# Tuning a minibinder against a Hint domain

The starting design is a 91-residue minibinder that spreads four helices, a strand and several loops across its target, a Hedgehog/Intein (Hint) domain-containing protein from Rhodobacterales. Every structure here is a model, and every binding verdict is a prediction drawn from it, not a measurement.

Target sequence: MKDRAMTPQTTTQSDIPGALRPAGITVGTPVLTLDGELPVQFLALGDRVITRNGARVLKAISVQVLRDAAMIRVSASALGHDRPESDVFLAPSQKVLLRDWRAKALYGSETALVEAARLADGEYIRQETVAELRLFTLHFGRDEVIYAGGLELACESATVPA

Starting binder: QRERRERRELRELIEYLSERILKYYDDNDDDYIFFAYEGDDDDDDDDDDVDDRPFSDEEIEDYQGRPSAPILEARYLRFLRRISRRPRRRR

The two are predicted to dock like this:
Amino acid sequence: MKDRAMTPQTTTQSDIPGALRPAGITVGTPVLTLDGELPVQFLALGDRVITRNGARVLKAISVQVLRDAAMIRVSASALGHDRPESDVFLAPSQKVLLRDWRAKALYGSETALVEAARLADGEYIRQETVAELRLFTLHFGRDEVIYAGGLELACESATVPA
Amino acid sequence: QRERRERRELRELIEYLSERILKYYDDNDDDYIFFAYEGDDDDDDDDDDVDDRPFSDEEIEDYQGRPSAPILEARYLRFLRRISRRPRRRR
């Protein structure tokens, strides 16, 4: 381990957790960082991403392609004013922080972290099959909630490969 | 005003650089790619937290600005360095 800080190279695919339960952020979605909002494909390892608990260093990025995938389309403002700022696609297992009436009415709290699939209402939040899309999953070495596309999205911890 | 021209030029730069980034992923046959942190200094106590407290709504709004062209270009260069360190794909 000559480079003491972190592994300088990526690892093989077989070492990557989360491949069977896709979660992540689609191409073009702006992610809030200390350098402003950056489309997710521009994020680099070592970037300081803004989370609900402070700024965190981005430790790893997973990029996966989904084909003929059931996704949840969330219309602009479906979860509150400018949440999201424009229509977004979320994987069904992607957890979203609720801050609107749903949190109190359905979960008994001011906020609730809920999978996108459970939010589908058939109108403003709908399941749609998408022929192909690319998801970027951000890893911080701990569970964090980031700001992306005007939503607060969970990034659950994963083992950082050596 | 010139704001519309500047927004269009920034959007065009984002599209151009995004296309180059995405071409790398399209040319790679793997449906799943993982990049790990590129720590090349020996200081292991680089904080992975820059600010350890929740941001206020006002602070969040302050960071919601559009990125500048130099920031985007710098990120693209970091992307190129990252992919040069990845083990050679099979092609």
């Amino acid at each position: 381990m000559k480079d003491r800080a972190m592994t300088p190279q990526t690892t093989t695919q077989s070492d990557i957790p989360g491949a069977l339960r896709p979660a992540g952020i689609t191409v073009g979605t702006p992610v809030l960082t200390l350098d402003g909002e950056l489309p997710v494909q521009f994020l680099a390892l070592g970037d300081r991403v803004i989370t609900r608990n402070g700024a965190r260093v981005l430790k790893a990025i997973s990029v996966q392609v989904l084909r003929d995938a059931a996704m949840i389309r969330v219309s602009a403002s479906a979860l509150g004013h400018d949440r999201p700022e424009s229509d977004v696609f979320l994987a069904p297992s992607q957890k979203v922080l609720l801050r609107d009436w749903r949190a109190k009415a359905l979960y008994g709290s001011e906020t609730a972290l809920v999978e996108a699939a459970r939010l589908a209402d058939g109108e403003y939040i709908r399941q749609e099959t998408v022929a192909e899309l690319r998801l970027f999953t951000l890893h911080f070495g701990r569970d964090e909630v980031i700001y992306a596309g005007g939503l607060e999205l969970a990034c659950e911890s994963a083992t950082v490969p050596a | 005003q010139r704001e519309r021209r500047e927004r269009r030029e920034l959007r065009e730069l984002i599209e151009y650089l995004s296309e180059r980034i995405l071409k790398y992923y399209d040319d790679n046959d793997d449906d799943y790619i993982f990049f790990a942190y590129e720590g090349d200094d020996d200081d292991d106590d680089d904080d992975d937290d820059v600010d350890d407290r929740p941001f206020s709504d006002e602070e969040i709004e302050d960071y919601q600005g559009r990125p500048s062209a130099p920031i985007l270009e710098a990120r693209y260069l970091r992307f190129l360095r990252r992919i040069s360190r990845r083990p050679r794909r099979r092609r």

The binder's first helix lays Leu17 and Ile21 on target Phe42, while its strand forms backbone hydrogen bonds with target Ile61 and Val63. An acidic stretch passes target Arg56, and the third helix covers target Leu32, Leu34 and Ile50. The fourth helix returns to Phe42 and presents arginines to target Asp35 and Asp47. Each round mutates the current lead, the best design so far.

1. D49W replaces an aspartate in the binder's second helix that forms a salt bridge with target Arg56. Judged against the current lead, it brings no real change in predicted binding and is dropped. The tryptophan finds no lasting partner, which suggests the salt bridge is dispensable.

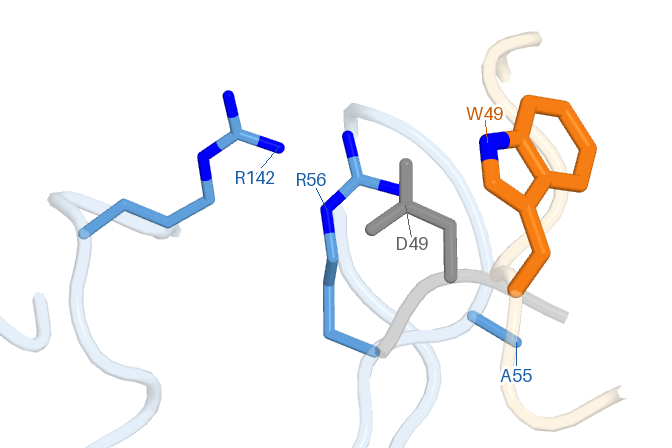
D49W near target Ala55, Arg56 and Arg142, with the old side chain in gray, the new one in orange and target residues in blue. Dashes in these pictures mark polar contacts in a single prediction; the text counts only contacts that most of the models share.

2. G65S alters a binder loop glycine whose backbone hydrogen-bonds to that of target Glu37. After this mutation, the binder is expected to match the current lead in affinity, and glycine stays. The backbone bond disappears while binder Ile71 settles against target Leu38, perhaps offsetting the loss.

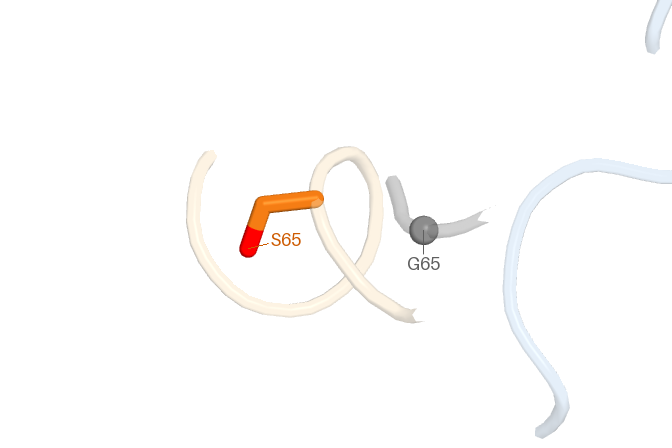
G65S, with no target residue close enough to be drawn.

3. Y32N, A36E and V50D come together. Binder Tyr32 rests on target Ser62 and Gln64, hydrogen-bonding to the serine; Ala36 grazes target Leu45, Lys59 and Ala60; and Val50 sits on target Ala55. The binder with all three is a comparable predicted hit to the current lead, so none is kept. Asn32 and Glu36 make only glancing contact, but Asp50 meets target Arg56, bonds to the Val57 backbone and pairs with Arg142. Gains and losses may cancel.

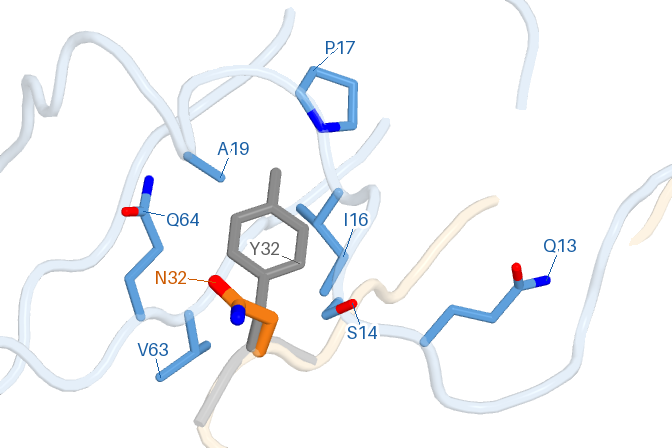
Y32N among target Gln13, Ser14, Ile16, Pro17, Ala19, Val63 and Gln64.

4. L22I reshapes a side chain in the binder's first helix that leans on target Val27. For the binder carrying it, modeled association is on par with the current lead, which stands. Isoleucine reaches the same valine, so either hydrophobic shape seems to serve.

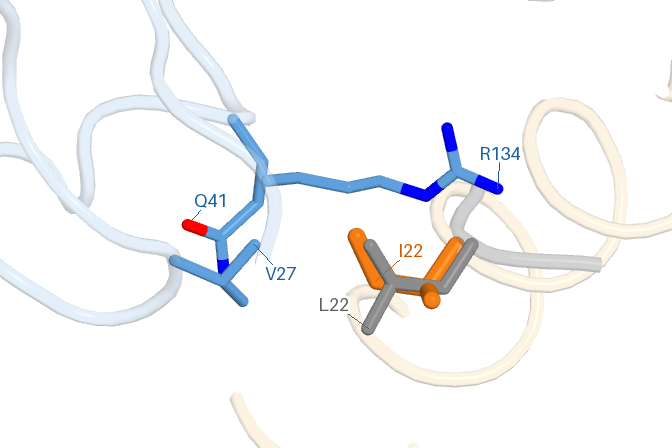
L22I beside target Val27, Gln41 and Arg134.

5. I33V, D44E and Y63R span three binder regions. Ile33 shares a backbone bond with target Val63, Asp44 has no stable contact, and Tyr63 covers target Leu32, Leu34 and Ile50. Looking at the trio, the predicted binding verdict is neutral, and the lead is unchanged. Val33 keeps the backbone bond, Glu44 stays free, and Arg63 retains target Leu34 and Ile50. Arginine's long hydrocarbon stem may partly stand in for the ring.

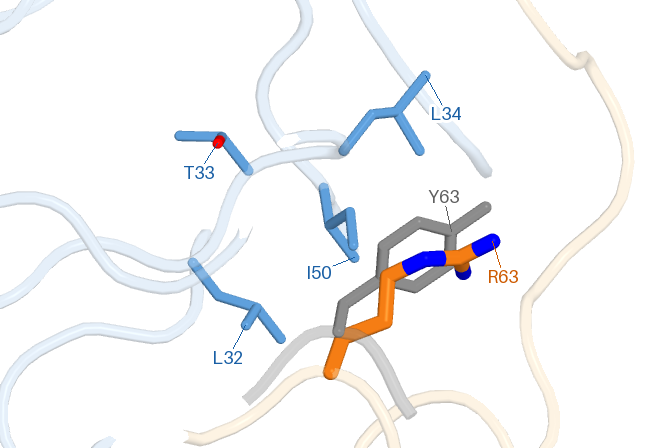
Y63R against target Leu32, Thr33, Leu34 and Ile50.

6. A36E returns with P54F and R78F. Binder Ala36 skims the target around Lys59, Pro54 brushes target Arg52 through Gly54, and Arg78 bonds to the target's Leu45 backbone and pairs with its Asp47. In a word, the prediction is worse, and by a wide margin, so the set is discarded. No reliable pose emerges, leaving no contacts to explain the drop. Since A36E is tolerated in round 3, suspicion falls on the phenylalanines, though neither is tested alone.

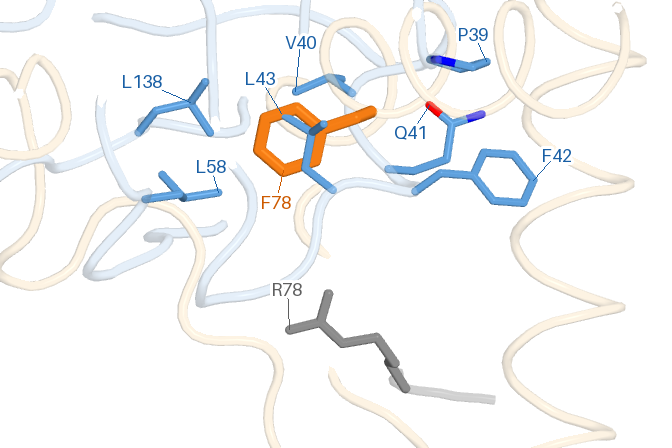
R78F laid onto the earlier design's pose, with target Pro39, Val40, Gln41, Phe42, Leu43, Leu58 and Leu138.

7. D49N neutralizes the binder aspartate paired with target Arg56, and R86E reverses a tail charge that has no steady partner. Judged against the current lead, the pair leaves computed binding about the same and is set aside. Neither new residue holds a contact, again suggesting that the Asp49 salt bridge adds little.

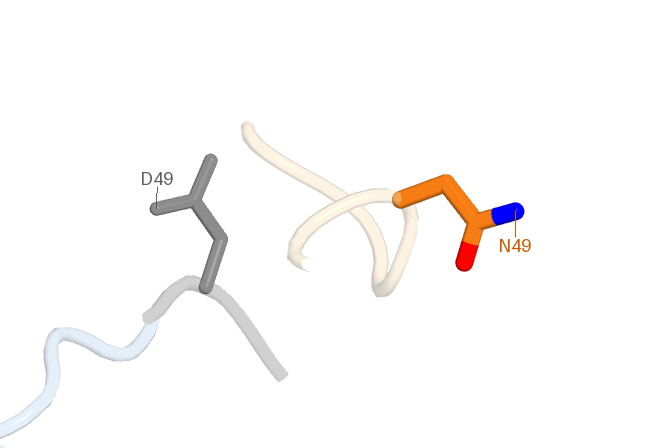
D49N with the old binder laid onto the new pose and no target residue near enough to draw.

8. F34I removes a ring on the binder's strand that lies over target Ala60 and Ser62. After the swap, predicted affinity is level with the current lead, so phenylalanine remains. Isoleucine only brushes target Ile61 and Ser62, while binder Tyr32 picks up target Pro17. The ring at 34 appears optional.

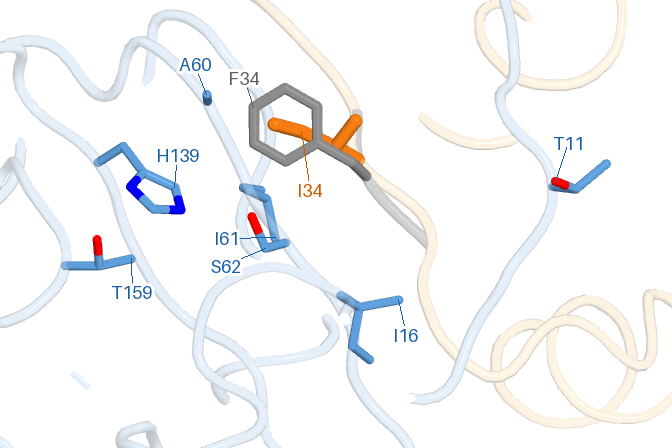
F34I with target Thr11, Ile16, Ala60, Ile61, Ser62, His139 and Thr159.

9. D31T arrives with R86Q in the binder's free tail. Binder Asp31 touches target Val65, bonds to its backbone and forms a salt bridge with target Arg67. The resulting binder is modeled as a comparable hit and does not replace the current lead. Gln86 is unengaged and Thr31 keeps only the backbone bond, which may be the contact that matters here.

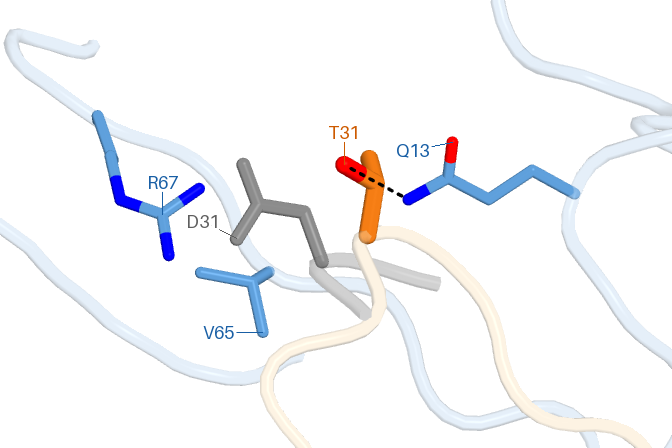
D31T near target Gln13, Val65 and Arg67.

10. R75Q changes an arginine in the binder's fourth helix that rests on target Phe42 and forms salt bridges with target Asp35 and Asp47. For the binder carrying it, predicted association is favored over the current lead, and it takes over. Gln75 nestles against target Leu38 and Phe42, hydrogen-bonding to the Phe42 backbone and to Asp47. Elsewhere, binder Ser18 and Phe35 lose packing against target Gln41 and Leu45, respectively. A shorter, neutral amide probably suits this partly hydrophobic spot because it supplies hydrogen bonds without the cost of burying a charge.

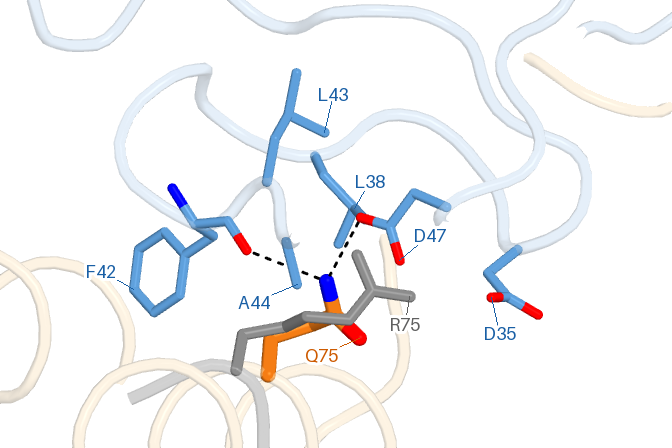
R75Q among target Asp35, Leu38, Phe42, Leu43, Ala44 and Asp47.

11. I14R lengthens a residue in the binder's first helix that scarcely reaches target Pro39 and Phe42. Looking at this mutation, the computed verdict is neutral, and it is left behind. Arginine now lies against both, and binder Ser18 also meets target Phe42. The contacts do not explain why this extra packing earns nothing.

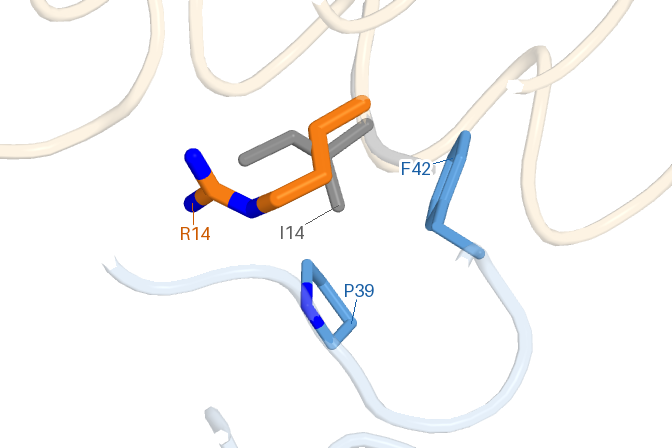
I14R beside target Pro39 and Phe42.

12. R78K and R82Q alter the binder's fourth helix. In the current lead, Arg78 touches target Ala44, bonds to the Leu45 backbone and pairs with Asp47, while Arg82 lies on target Leu45 and bonds to the Leu43 backbone. Summed up in a word, the prediction is better, and both mutations join R75Q. Lys78 keeps Ala44 and the salt bridge, while Gln82 contacts Ala44 and takes over the Leu45 backbone bond. Binder Phe35 also regains target Leu45. Smaller polar groups may fit this target loop more easily, though the credit cannot be split between them.

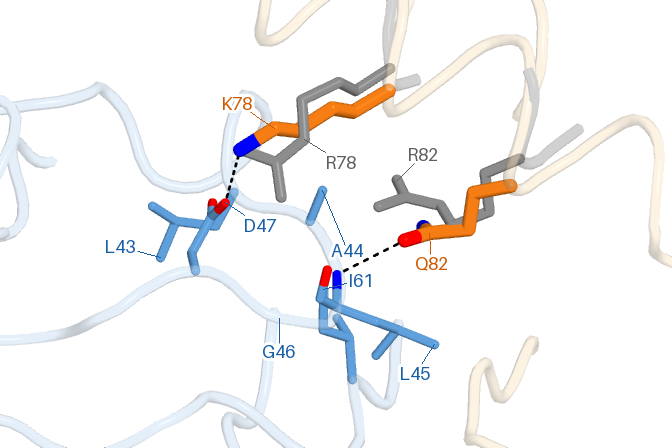
R78K and R82Q with target Leu43, Ala44, Leu45, Gly46, Asp47 and Ile61.

13. D31E, D45G and D48T replace three binder aspartates. Asp31 holds target Val65 and Arg67, Asp45 has no settled contact, and Asp48 touches target Val57 and pairs with Lys59. Judged against the current lead, the set confers no change in predicted binding and is not retained. Glu31 preserves both interactions, Gly45 stays free, and Thr48 merely grazes Val57. New packing of binder Asp49 on target Arg56 and binder Pro67 on target Glu37 may balance the lost salt bridge.

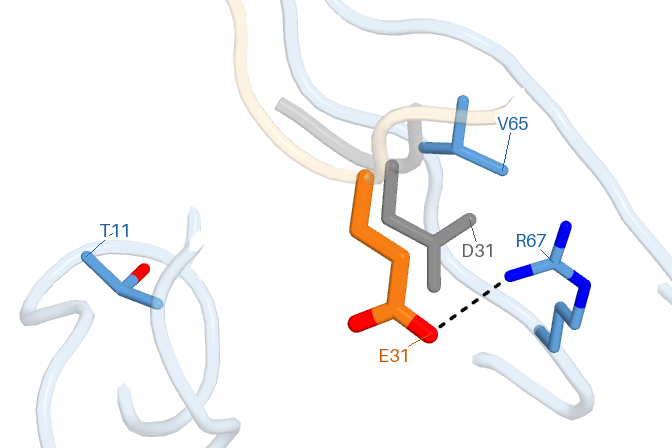
D31E near target Thr11, Val65 and Arg67.

14. F34T puts a small polar residue where the binder's ring covers target Ala60 and Ser62. After this mutation, the binder is expected to show parity with the current lead, which stays. Threonine hydrogen-bonds to Ser62, and binder Ser18 slips off target Phe42. As in round 8, the position seems not to need an aromatic group.

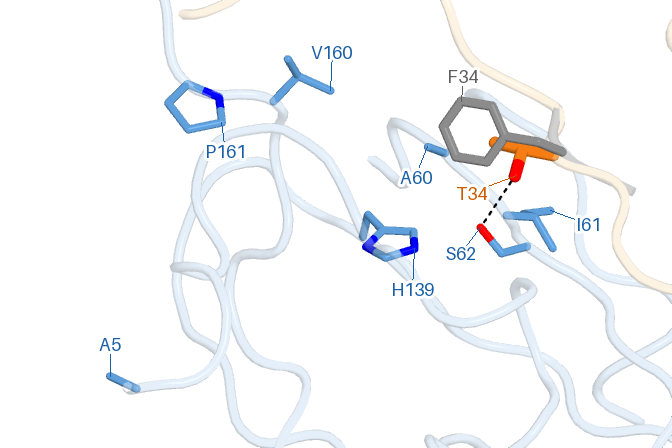
F34T with target Ala5, Ala60, Ile61, Ser62, His139, Val160 and Pro161.

15. D31Y, E38F and Y63K are combined. Binder Asp31 engages target Val65 and Arg67, Glu38 lacks a steady partner, and Tyr63 covers target Leu32, Leu34 and Ile50. This binder is predicted to be a far weaker hit than the current lead and is dropped. Its placement is too uncertain to read contacts from. Lysine may cover the hydrophobic patch poorly, but arginine is tolerated there in round 5, so charge alone is an unlikely explanation, and any of the three could contribute.

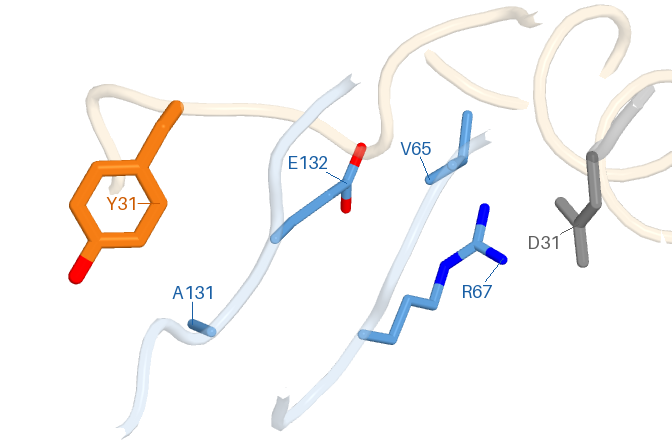
D31Y laid onto the earlier design's pose, with target Val65, Arg67, Ala131 and Glu132.

16. D48T, V50E and D51I rework the binder's acidic stretch. Asp48 contacts target Val57 and Lys59, Val50 has no stable contact in this lead, and Asp51 makes a backbone hydrogen bond to target Arg56. For the binder carrying them, modeled association is favored over the current lead, and all three are kept. Thr48 lets go, but Glu50 lies along target Arg56 and Val57 and bonds to the Val57 backbone. Ile51 keeps the Arg56 bond and adds packing and backbone pairing with target Ala55, while binder Arg53 gains backbone bonds to target Asn53 and Gly54. Closer pairing of the whole segment is the likely benefit, though no single mutation is isolated.

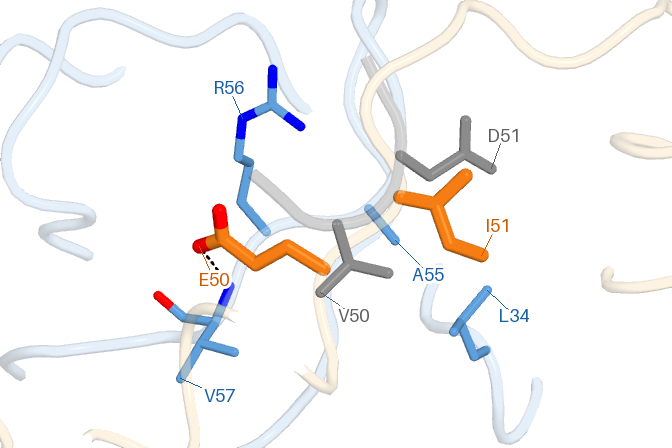
D51I and V50E beside target Leu34, Ala55, Arg56 and Val57.

The best design overall comes from round 16. It carries D48T, V50E, D51I, R75Q, R78K and R82Q, has a confidently modeled interface, and is predicted to bind far better than the start.

Final binder: QRERRERRELRELIEYLSERILKYYDDNDDDYIFFAYEGDDDDDDDDTDEIDRPFSDEEIEDYQGRPSAPILEAQYLKFLRQISRRPRRRR

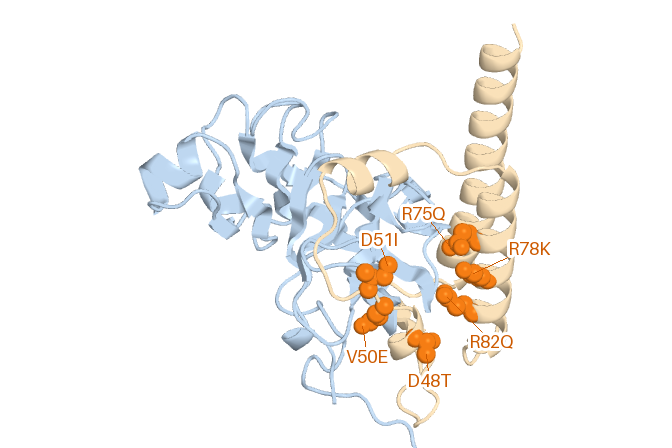
The final complex, with the target in pale blue, the binder in pale orange and side chains that differ from the start as orange spheres.

What does this target want? The predictions favor a binder that combines hydrophobic cover with backbone pairing. Binder Leu17, Ile21 and Leu72 surround target Phe42, binder Tyr25 lies on target Val63 and Phe136, and binder Phe55, Ile60 and Tyr63 cover the target's Leu32 and Ile50 patch. Most of these are never mutated, so their importance is inferred from the structure. Binder positions 31, 33, 35 and 37 pair with the target's backbone, and several side chains along that stretch can vary.

Near target Phe42 through Asp47, the predictions favor glutamine at binder position 75, and lysine at 78 together with glutamine at 82, over three arginines. Along target Ala55 through Val57, they favor glutamate at 50 and hydrophobic isoleucine at 51, introduced alongside threonine at 48. They give little weight to the salt bridges at binder positions 31 and 49. The combinations to avoid are A36E with P54F and R78F, and D31Y with E38F and Y63K. Both put an aromatic ring in place of a salt-bridging residue and add another in a loop, though which change does the predicted harm remains unresolved.